The target is DNA topoisomerase IV from Flavobacteriaceae: MIKNILYTAFLSLFISSCYQPERDCEKYKTGTFKFTYEVGDTIKEGKFIRTDDYSVDYYENKVDSATVRWFNDCEFVLQDINSKTAIHYKIISTTDSSYTFQYNSAVKDPNKKLVVKTGTAIKTN

The starting nanobody, numbered sequentially along its chain, is: DVQLQASGGGSVQAGGSLRLSCVASQNISNFLEMGWYRQVPGSQRERVALIIGELIVYAGSVEGRFTISRDNAKNSIYLQMNNLKPEDSAVYYCRARKSGNYWGQGTQVTVSS

Predicted starting complex, target first:
């Protein structure tokens, strides 16, 4: 009785996991995007263009350029063209016009705690 | 549906200059990227120069000799080609990326020894 209930519950959980909506990361591999970020209590807006090989970011009156390398459908690294800075990104959910992502430094320091941050990008074109 | 018209090709002696133009049929300010490619018969098209927003990228073989530029008011990009070499001889194509890829017809560049 308990054994049969356990098997049924396990199978139900497994079936439910199979029905999770898939992320549509392909829609967001390239395009023009905007995002928001906080500086103190102020919310500011930035934008970026991502193509197959490059990302060009506009924020705080700065323009930063990076190369793009995708490791799978939903994860990529931006390697700054002018420095050793590299940021790993993971798209964790998508909507019809936006995606939510996690990011962390791709340059690991074994003496420092990994800090993972989140953000949202809205596709504008 | 973007149409691109490339022009400005021709024949020059080695060391000479040419300026290529590419005019788009619509406003280019919202394109993801534009650029120039070239092709010698029997070979794949190779990338020569790109503009992505404010980022400009050149092939190593043309860096320092070629300059890409954009004029949004004229819906055009340009390729100034200086110190031309015989190996620069090719058909030059402009490309635009928006939702899809669009190619011009091409313009022939021939550089004599």
């Amino acid at each position: 009785m308990i054994k049969n209930i356990l098997y049924t519950a396990f199978l139900s959980l497994f079936i439910s996991s199979c029905y999770q909506p898939e992320r549509d990361c392909e829609k967001y591999k390239t395009g023009t995007f905007k995002f928001t970020y906080e500086v103190g209590d102020t919310i500011k807006e930035g934008k970026f263009i991502r193509t197959d090989d490059y990302s060009v970011d506009y924020y705080e009156n700065k323009v930063d350029s990076a190369t793009v390398r995708w490791f799978n459908d939903c994860e990529f690294v931006l390697q700054d063209i002018n420095s050793k800075t590299a940021i790993h990104y993971k798209i964790i959910s998508t909507t019809d016009s936006s995606y939510t992502f996690q990011y962390n430094s791709a340059v690991k320091d074994p003496n420092k705690k990994l800090v993972v941050k989140t953000g949202t990008a809205i596709k504008t074109n | 549906d973007v149409q691109l018209q490339a022009s400005g090709g021709g024949s020059v002696q080695a060391g000479g200059s040419l300026r290529l133009s590419c005019v788009a049929s619509q406003n280019i300010s919202n394109f993801l990227e534009m650029g120039w490619y070239r092709q010698v018969p029997g070979s794949q098209r190779e990338r020569v120069a790109l503009i992505i927003g404010e980022l400009i990228v050149y092939a190593g073989s043309v860096e320092g000799r070629f300059t890409i530029s954009r004029d949004n008011a004229k819906n055009s990009i340009y390729l100034q080609m200086n110190n031309l070499k015989p190996e620069d001889s090719a058909v030059y194509y402009c490309r635009a990326r928006k939702s899809g890829n669009y190619w011009g017809q091409g313009t022939q560049v021939t550089v004599s020894s």

None of these binders has been made or tested, so all structures and effects on binding are predictions.

## Candidate 1: a polar residue in CDR1

The edit Leu32Thr is expected to hurt binding severely. In the starting design, the binder's Leu32 rests against the target's Gly31, whereas with threonine no reliable complex is predicted. Glycine has no side chain and leaves a flat patch of strand exposed, which a leucine probably covers better than a short, polar threonine. The starting design remains the current lead.

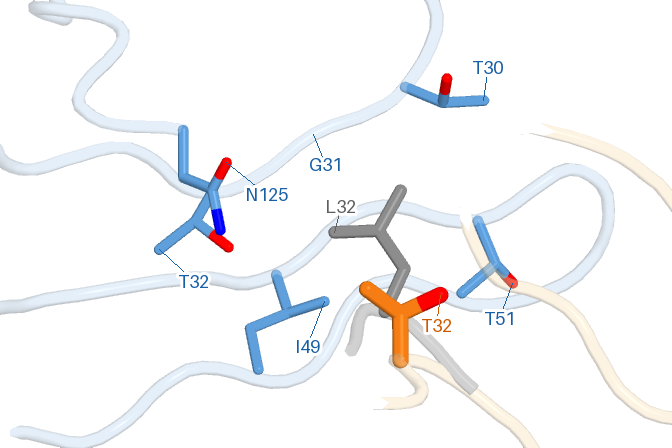
Leu32Thr near the target's Thr30, Gly31 and Ile49, with the old side chain in gray, the new one in orange and target residues in blue. In every panel, a dashed line is a polar contact in that particular model; the text goes by what most predictions agree on, which may be fewer bonds.

## Candidate 2: edits in all three loops

Together, Ser29Asp, Val57Leu and Arg97Gln are expected to help a great deal. Binder position 29 in CDR1 makes no lasting contact either way, and position 57 in CDR2 stays against the target's Tyr54. In CDR3, Arg97 gives up a hydrogen bond to the target's Thr30 and a salt bridge to its Asp52. Gln97 instead lies against Thr51 and Asp52, hydrogen bonding to the latter's side chain and backbone.

Elsewhere, the binder's Leu32 reaches the target's Thr30 and Ile49, and Glu33 gains a hydrogen bond to Thr51, although Arg47 and Leu55 lose contacts. No single edit can be credited yet. All three are carried forward in the current lead.

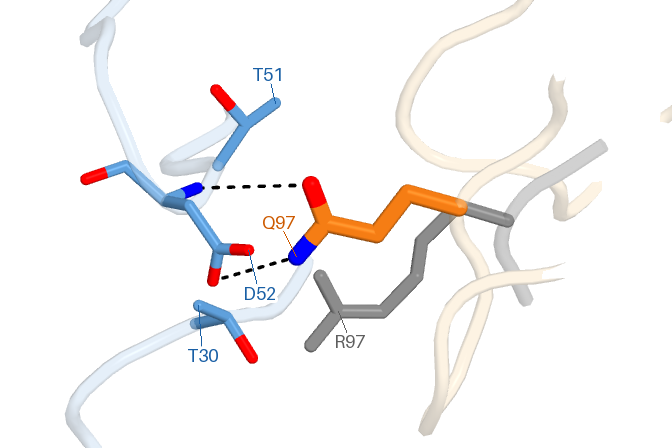
Arg97Gln beside the target's Thr30, Thr51 and Asp52.

## Candidate 3: arginine at position 97

Reverting one edit, Gln97Arg, is expected to hurt badly. The glutamine's hydrogen bonds to the target's Asp52 give way to a complex that cannot be modelled with confidence. This isolates Gln97 as important in the current lead, and it stays. Arginine seems a natural partner for aspartate, but a shorter, neutral amide apparently fits this loop better.

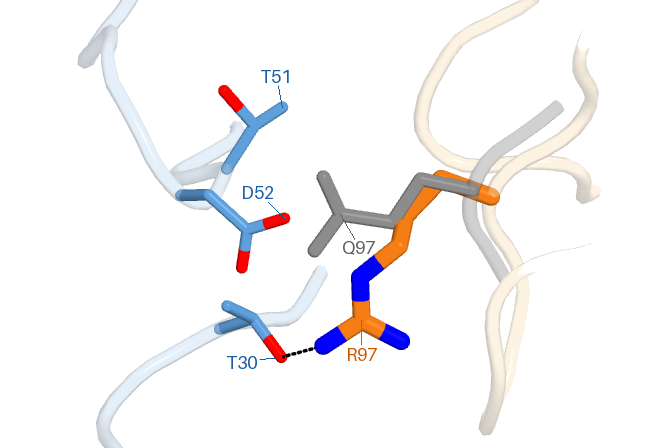
Gln97Arg with the target's Thr30, Thr51 and Asp52.

## Candidate 4: CDR1 and CDR3 together

A large loss is expected from Leu32Val, Gln97Tyr and Ser99Gly, which leave no dependable binding pose. Valine shortens the side chain covering the target's Thr30, Gly31 and Ile49, and tyrosine replaces the amide bonded to its Asp52. The binder's Ser99 has no regular contact to lose, though glycine could loosen CDR3. The damage cannot be apportioned, and none of the edits is kept.

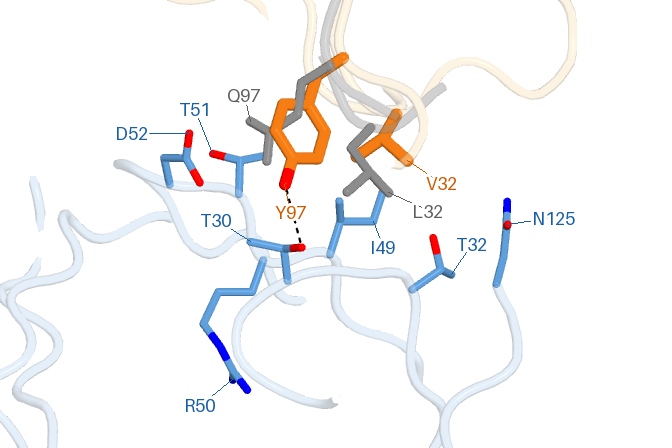
Leu32Val and Gln97Tyr near the target's Thr30, Ile49, Thr51 and Asp52.

## Candidate 5: one carbon fewer in CDR2

Ile52Val is expected to help. The binder's Ile52 touches the target's Ile49, Thr51, Tyr54 and Val56, and valine keeps all of these except Tyr54. Meanwhile, the binder's Leu55 regains the target's Tyr54 and Ile81, and Glu54 meets Val63. A slightly smaller hydrophobic residue may let the rest of CDR2 settle closer to the strands. This candidate becomes the current lead.

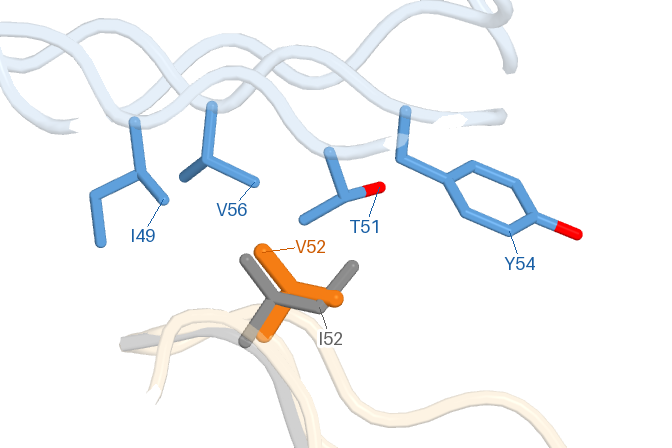
Ile52Val among the target's Ile49, Thr51, Tyr54 and Val56.

## Candidate 6: positions 54, 55 and 97

The combination of Glu54Gly, Leu55His and Gln97Ser is expected to hurt considerably. The binder's Gly54 loses the glutamate's hold on the target's Tyr58 and Val63, and Ser97 no longer engages Thr51 or Asp52. His55 hydrogen bonds to the target's Ser65 and touches Val56 and Val63, but leaves Tyr54 and Ile81. New contacts elsewhere, including a salt bridge from the binder's Arg95 to the target's Asp53, evidently do not compensate. The current lead stands.

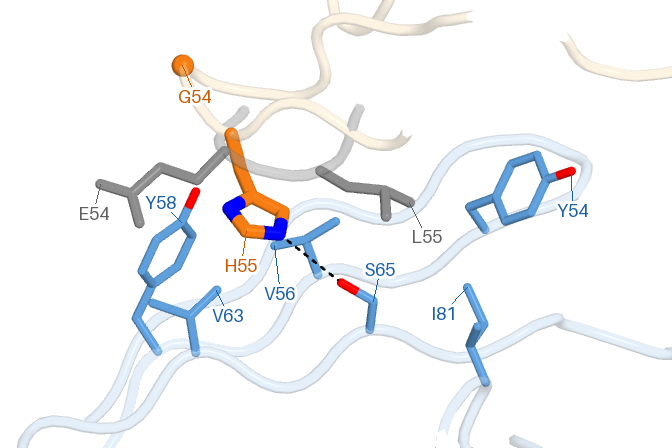
Leu55His and Glu54Gly near the target's Tyr54, Tyr58, Val63, Ser65 and Ile81.

## Candidate 7: positions 30, 55 and 97

With Asn30Phe, Leu55His and Gln97Asn, the expected effect is strongly harmful, and the nanobody has no convincing placement. Its Asn30 only grazes the target's Asn125, but Leu55 and Gln97 are both well engaged. Histidine is more polar than leucine, and asparagine may be too short to reproduce the bonds to the target's Asp52. Any of the three edits could be responsible, and all are dropped.

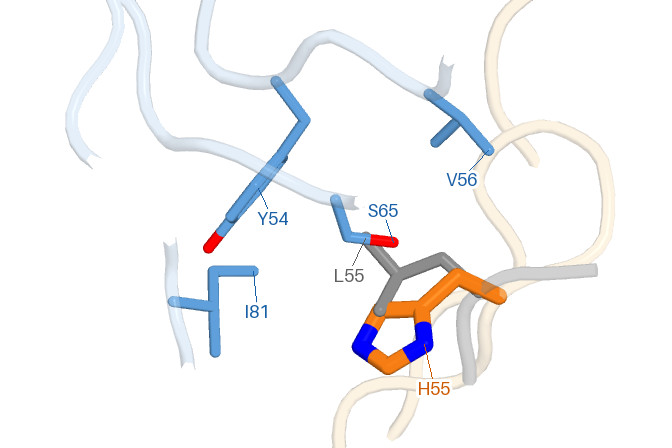
Leu55His, laid onto the current lead's pose, with the target's Tyr54, Val56, Ser65 and Ile81.

## Candidate 8: three edits in CDR1

Asn30Lys, Leu32Thr and Glu33Met are expected to hurt sharply, again leaving the pose unresolved. Methionine cannot reproduce the hydrogen bond from the binder's Glu33 to the target's Thr51. However, Leu32Thr is already damaging alone in the starting design, so this says little about the other two edits. The current lead is retained.

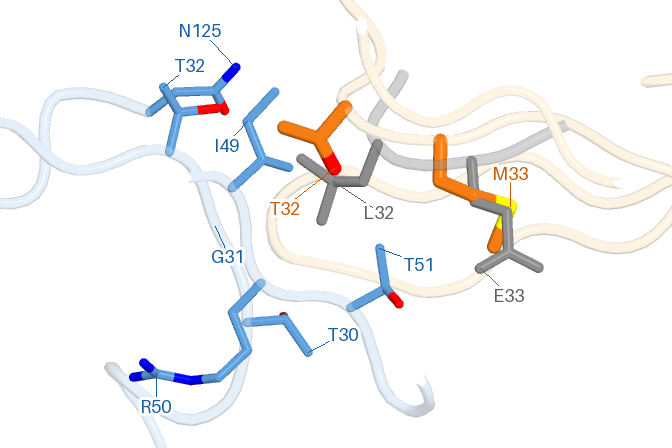
Leu32Thr and Glu33Met near the target's Gly31, Ile49 and Thr51.

## Candidate 9: a ring at position 52

Val52Tyr is expected to do major harm. The binder's valine nestles among the target's Ile49, Thr51 and Val56, while the tyrosine variant yields no trustworthy complex. Since even isoleucine fares worse than valine, the likely problem is lack of room. Val52 stays.

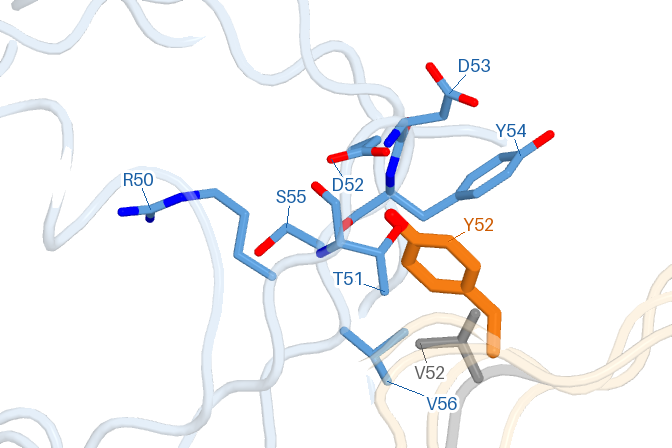
Val52Tyr, laid onto the current lead's pose, beside the target's Thr51, Tyr54 and Val56.

## Candidate 10: a hydrophobic residue at position 54

Glu54Ile is expected to make no appreciable difference. Both binder residues touch the target's Tyr58 and Val63 and keep a backbone hydrogen bond to Tyr58. The glutamate's charge therefore seems dispensable, while extra hydrophobicity brings no evident reward. The edit is not adopted.

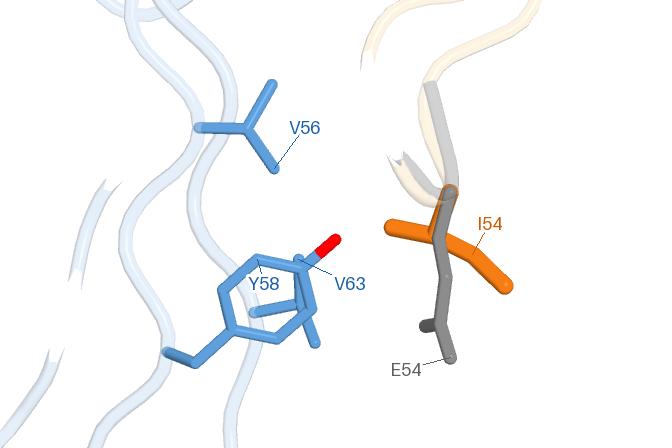
Glu54Ile with the target's Val56, Tyr58 and Val63.

## Candidate 11: a side chain at position 53

Binding is expected to suffer with Gly53Met. The binder's glycine only skims the target's Ile49 and Tyr58. Methionine makes fuller contact with both, while the neighboring Glu54 loses the target's Val63. The contacts alone do not explain the setback, but glycine may permit a loop shape that other residues strain. Gly53 is kept.

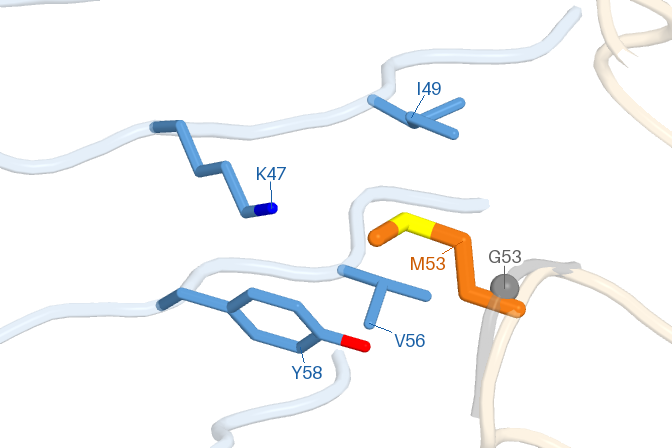
Gly53Met near the target's Ile49, Val56 and Tyr58.

## Candidate 12: a ring at position 32

Leu32Tyr is expected to hurt substantially. Tyrosine still covers the target's Thr30 and Gly31, and it reaches Asn125, hydrogen bonding to its backbone, but it loses Ile49. At the target's Asp52, a hydrogen bond from the binder's Asn101 gives way to a salt bridge from Arg95. Hydrophobic contact with Ile49 may matter more than the new polar bonds. Leucine remains in the current lead.

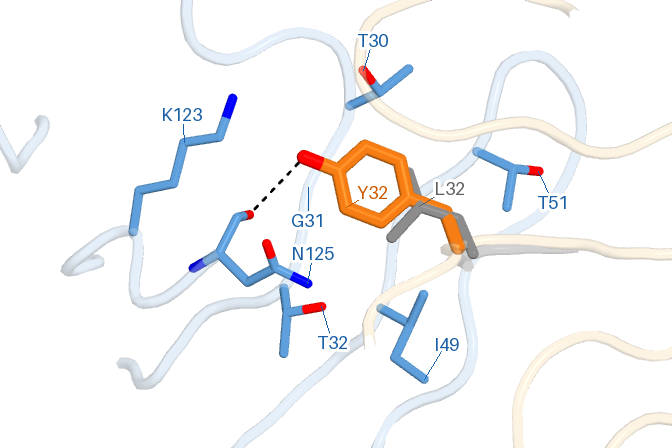
Leu32Tyr among the target's Thr30, Gly31, Ile49 and Asn125.

## Candidate 13: positions 32, 33 and 95

A steep decline is expected for Leu32Gln, Glu33His and Arg95His, and no credible pose emerges. The edits put a polar amide where leucine meets the target's Ile49, replace the glutamate bonded to its Thr51, and change an arginine that just brushes its Asp52. Their separate effects are unknown, and none is carried forward.

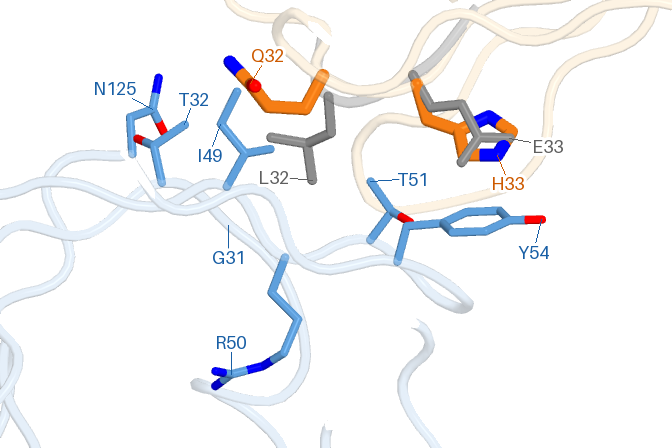
Leu32Gln and Glu33His, laid onto the current lead's pose, near the target's Gly31, Ile49 and Thr51.

## Candidate 14: a hydroxyl at position 54

The edit Glu54Thr is expected to help. Threonine preserves the backbone hydrogen bond and close contact with the target's Tyr58, and adds a side-chain hydrogen bond to it, while letting go of Val63. Isoleucine, also branched near the backbone but lacking a hydroxyl, brings no gain here, which points to the new bond as the cause. Thr54 joins the current lead.

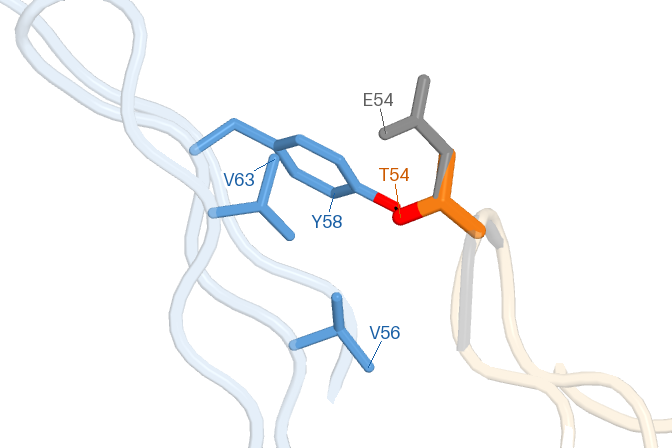
Glu54Thr beside the target's Val56, Tyr58 and Val63.

## Candidate 15: an isomer at position 57

Leu57Ile is expected to leave binding about the same. Either binder side chain leans on the target's Tyr54, suggesting that the ring accepts a hydrophobic partner without being particular about branching. Leu57 is retained.

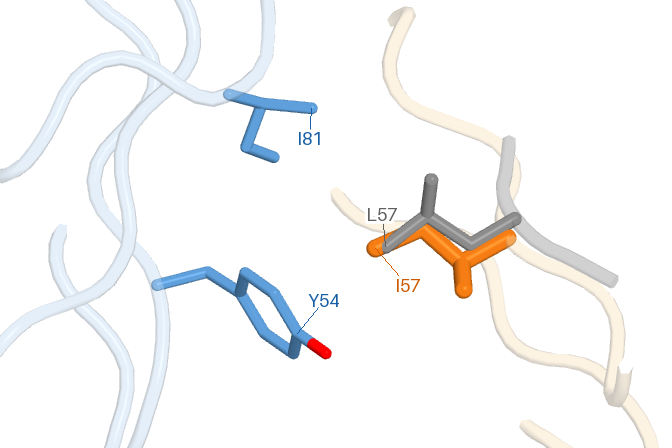
Leu57Ile with the target's Tyr54 and Ile81.

## Candidate 16: positions 52, 54 and 97

Val52Ile, Thr54Glu and Gln97Tyr are expected to hurt greatly. The first two undo helpful edits: the binder's Ile52 shifts away from the target's Thr51, and Glu54 lacks the side-chain bond to Tyr58. Tyr97 touches the target's Thr30 and Asp52 without glutamine's hydrogen bonds. The binder's Glu33 also leaves Thr51 and ends up near the like-charged Asp52, a probable repulsion, even though Arg95 gains a salt bridge there. The current lead is unchanged.

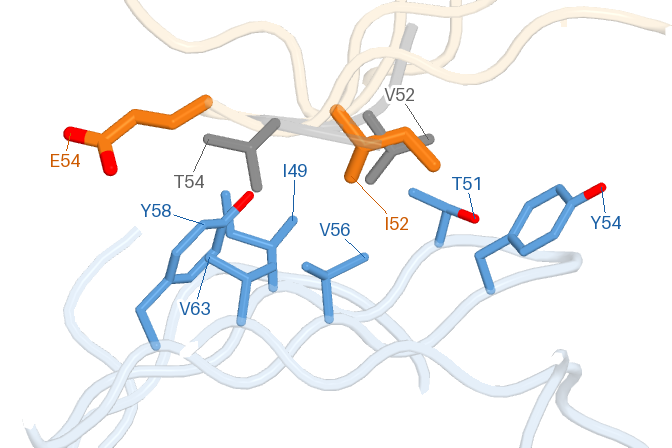
Val52Ile and Thr54Glu near the target's Ile49, Thr51, Val56 and Tyr58.

## Candidate 17: serine at position 55

For Leu55Ser, the expectation is a heavy loss. The binder's leucine spans the target's Tyr54, Val56, Ser65 and Ile81, whereas serine reaches only Val56. The binder's Val52 and Thr54 also lose contacts, and gains by Arg47, Leu57 and Arg95 do not rescue the design. This largely hydrophobic patch appears to need a sizeable nonpolar side chain, and Leu55 stays.

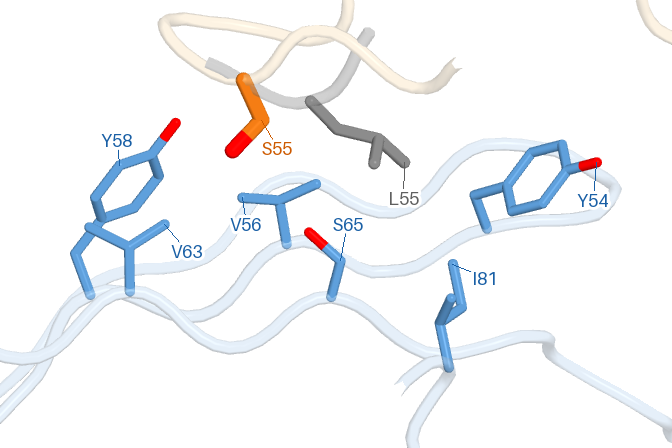
Leu55Ser among the target's Tyr54, Val56, Ser65 and Ile81.

## Candidate 18: a ring at position 53

Gly53Trp is expected to hurt. Tryptophan spreads across the target's Thr32, Lys47, Phe48, Ile49 and Val56, far beyond glycine's reach, but the binder's Thr54 loses its backbone bond and packing with the target's Tyr58. As with methionine, added bulk seems to disturb the neighboring residue. The edit is not kept.

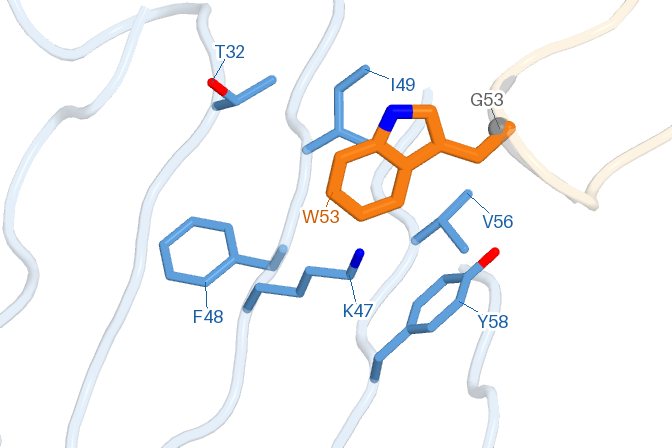
Gly53Trp near the target's Thr32, Lys47, Phe48, Ile49 and Val56.

## What the predictions favor

The best design is candidate 14, carrying Ser29Asp, Ile52Val, Glu54Thr, Val57Leu and Arg97Gln. Its interface is confidently modelled, and it is predicted to bind far better than the start.

Its sequence is: DVQLQASGGGSVQAGGSLRLSCVASQNIDNFLEMGWYRQVPGSQRERVALIVGTLILYAGSVEGRFTISRDNAKNSIYLQMNNLKPEDSAVYYCRAQKSGNYWGQGTQVTVSS

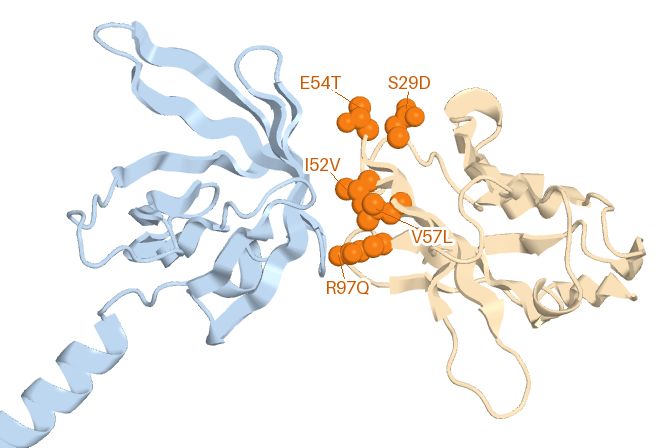
The final complex, with the target in pale blue, the binder in pale orange and the side chains that differ from the start as orange spheres.

On the target's strands, the predictions favor hydrophobic side chains of well-matched size. These are leucine at binder position 32 over the target's Thr30, Gly31 and Ile49, valine at 52 among Ile49, Thr51 and Val56, and leucine at 55 across Tyr54, Val56, Ser65 and Ile81. Either leucine or isoleucine at 57 suits the target's Tyr54.

Around these, they favor precisely placed hydrogen bonds, from the binder's Gln97 to the target's Asp52 and from Thr54 to Tyr58. The binder's Glu33 and Asn101 add bonds to the target's Thr51 and Asp52, although neither is edited alone.

They disfavor aromatic rings at binder positions 32 and 52, small polar residues at 32 and 55, bulk in place of Gly53, and arginine at 97. An extra contact or salt bridge is not expected to pay if it displaces the interactions that carry this interface.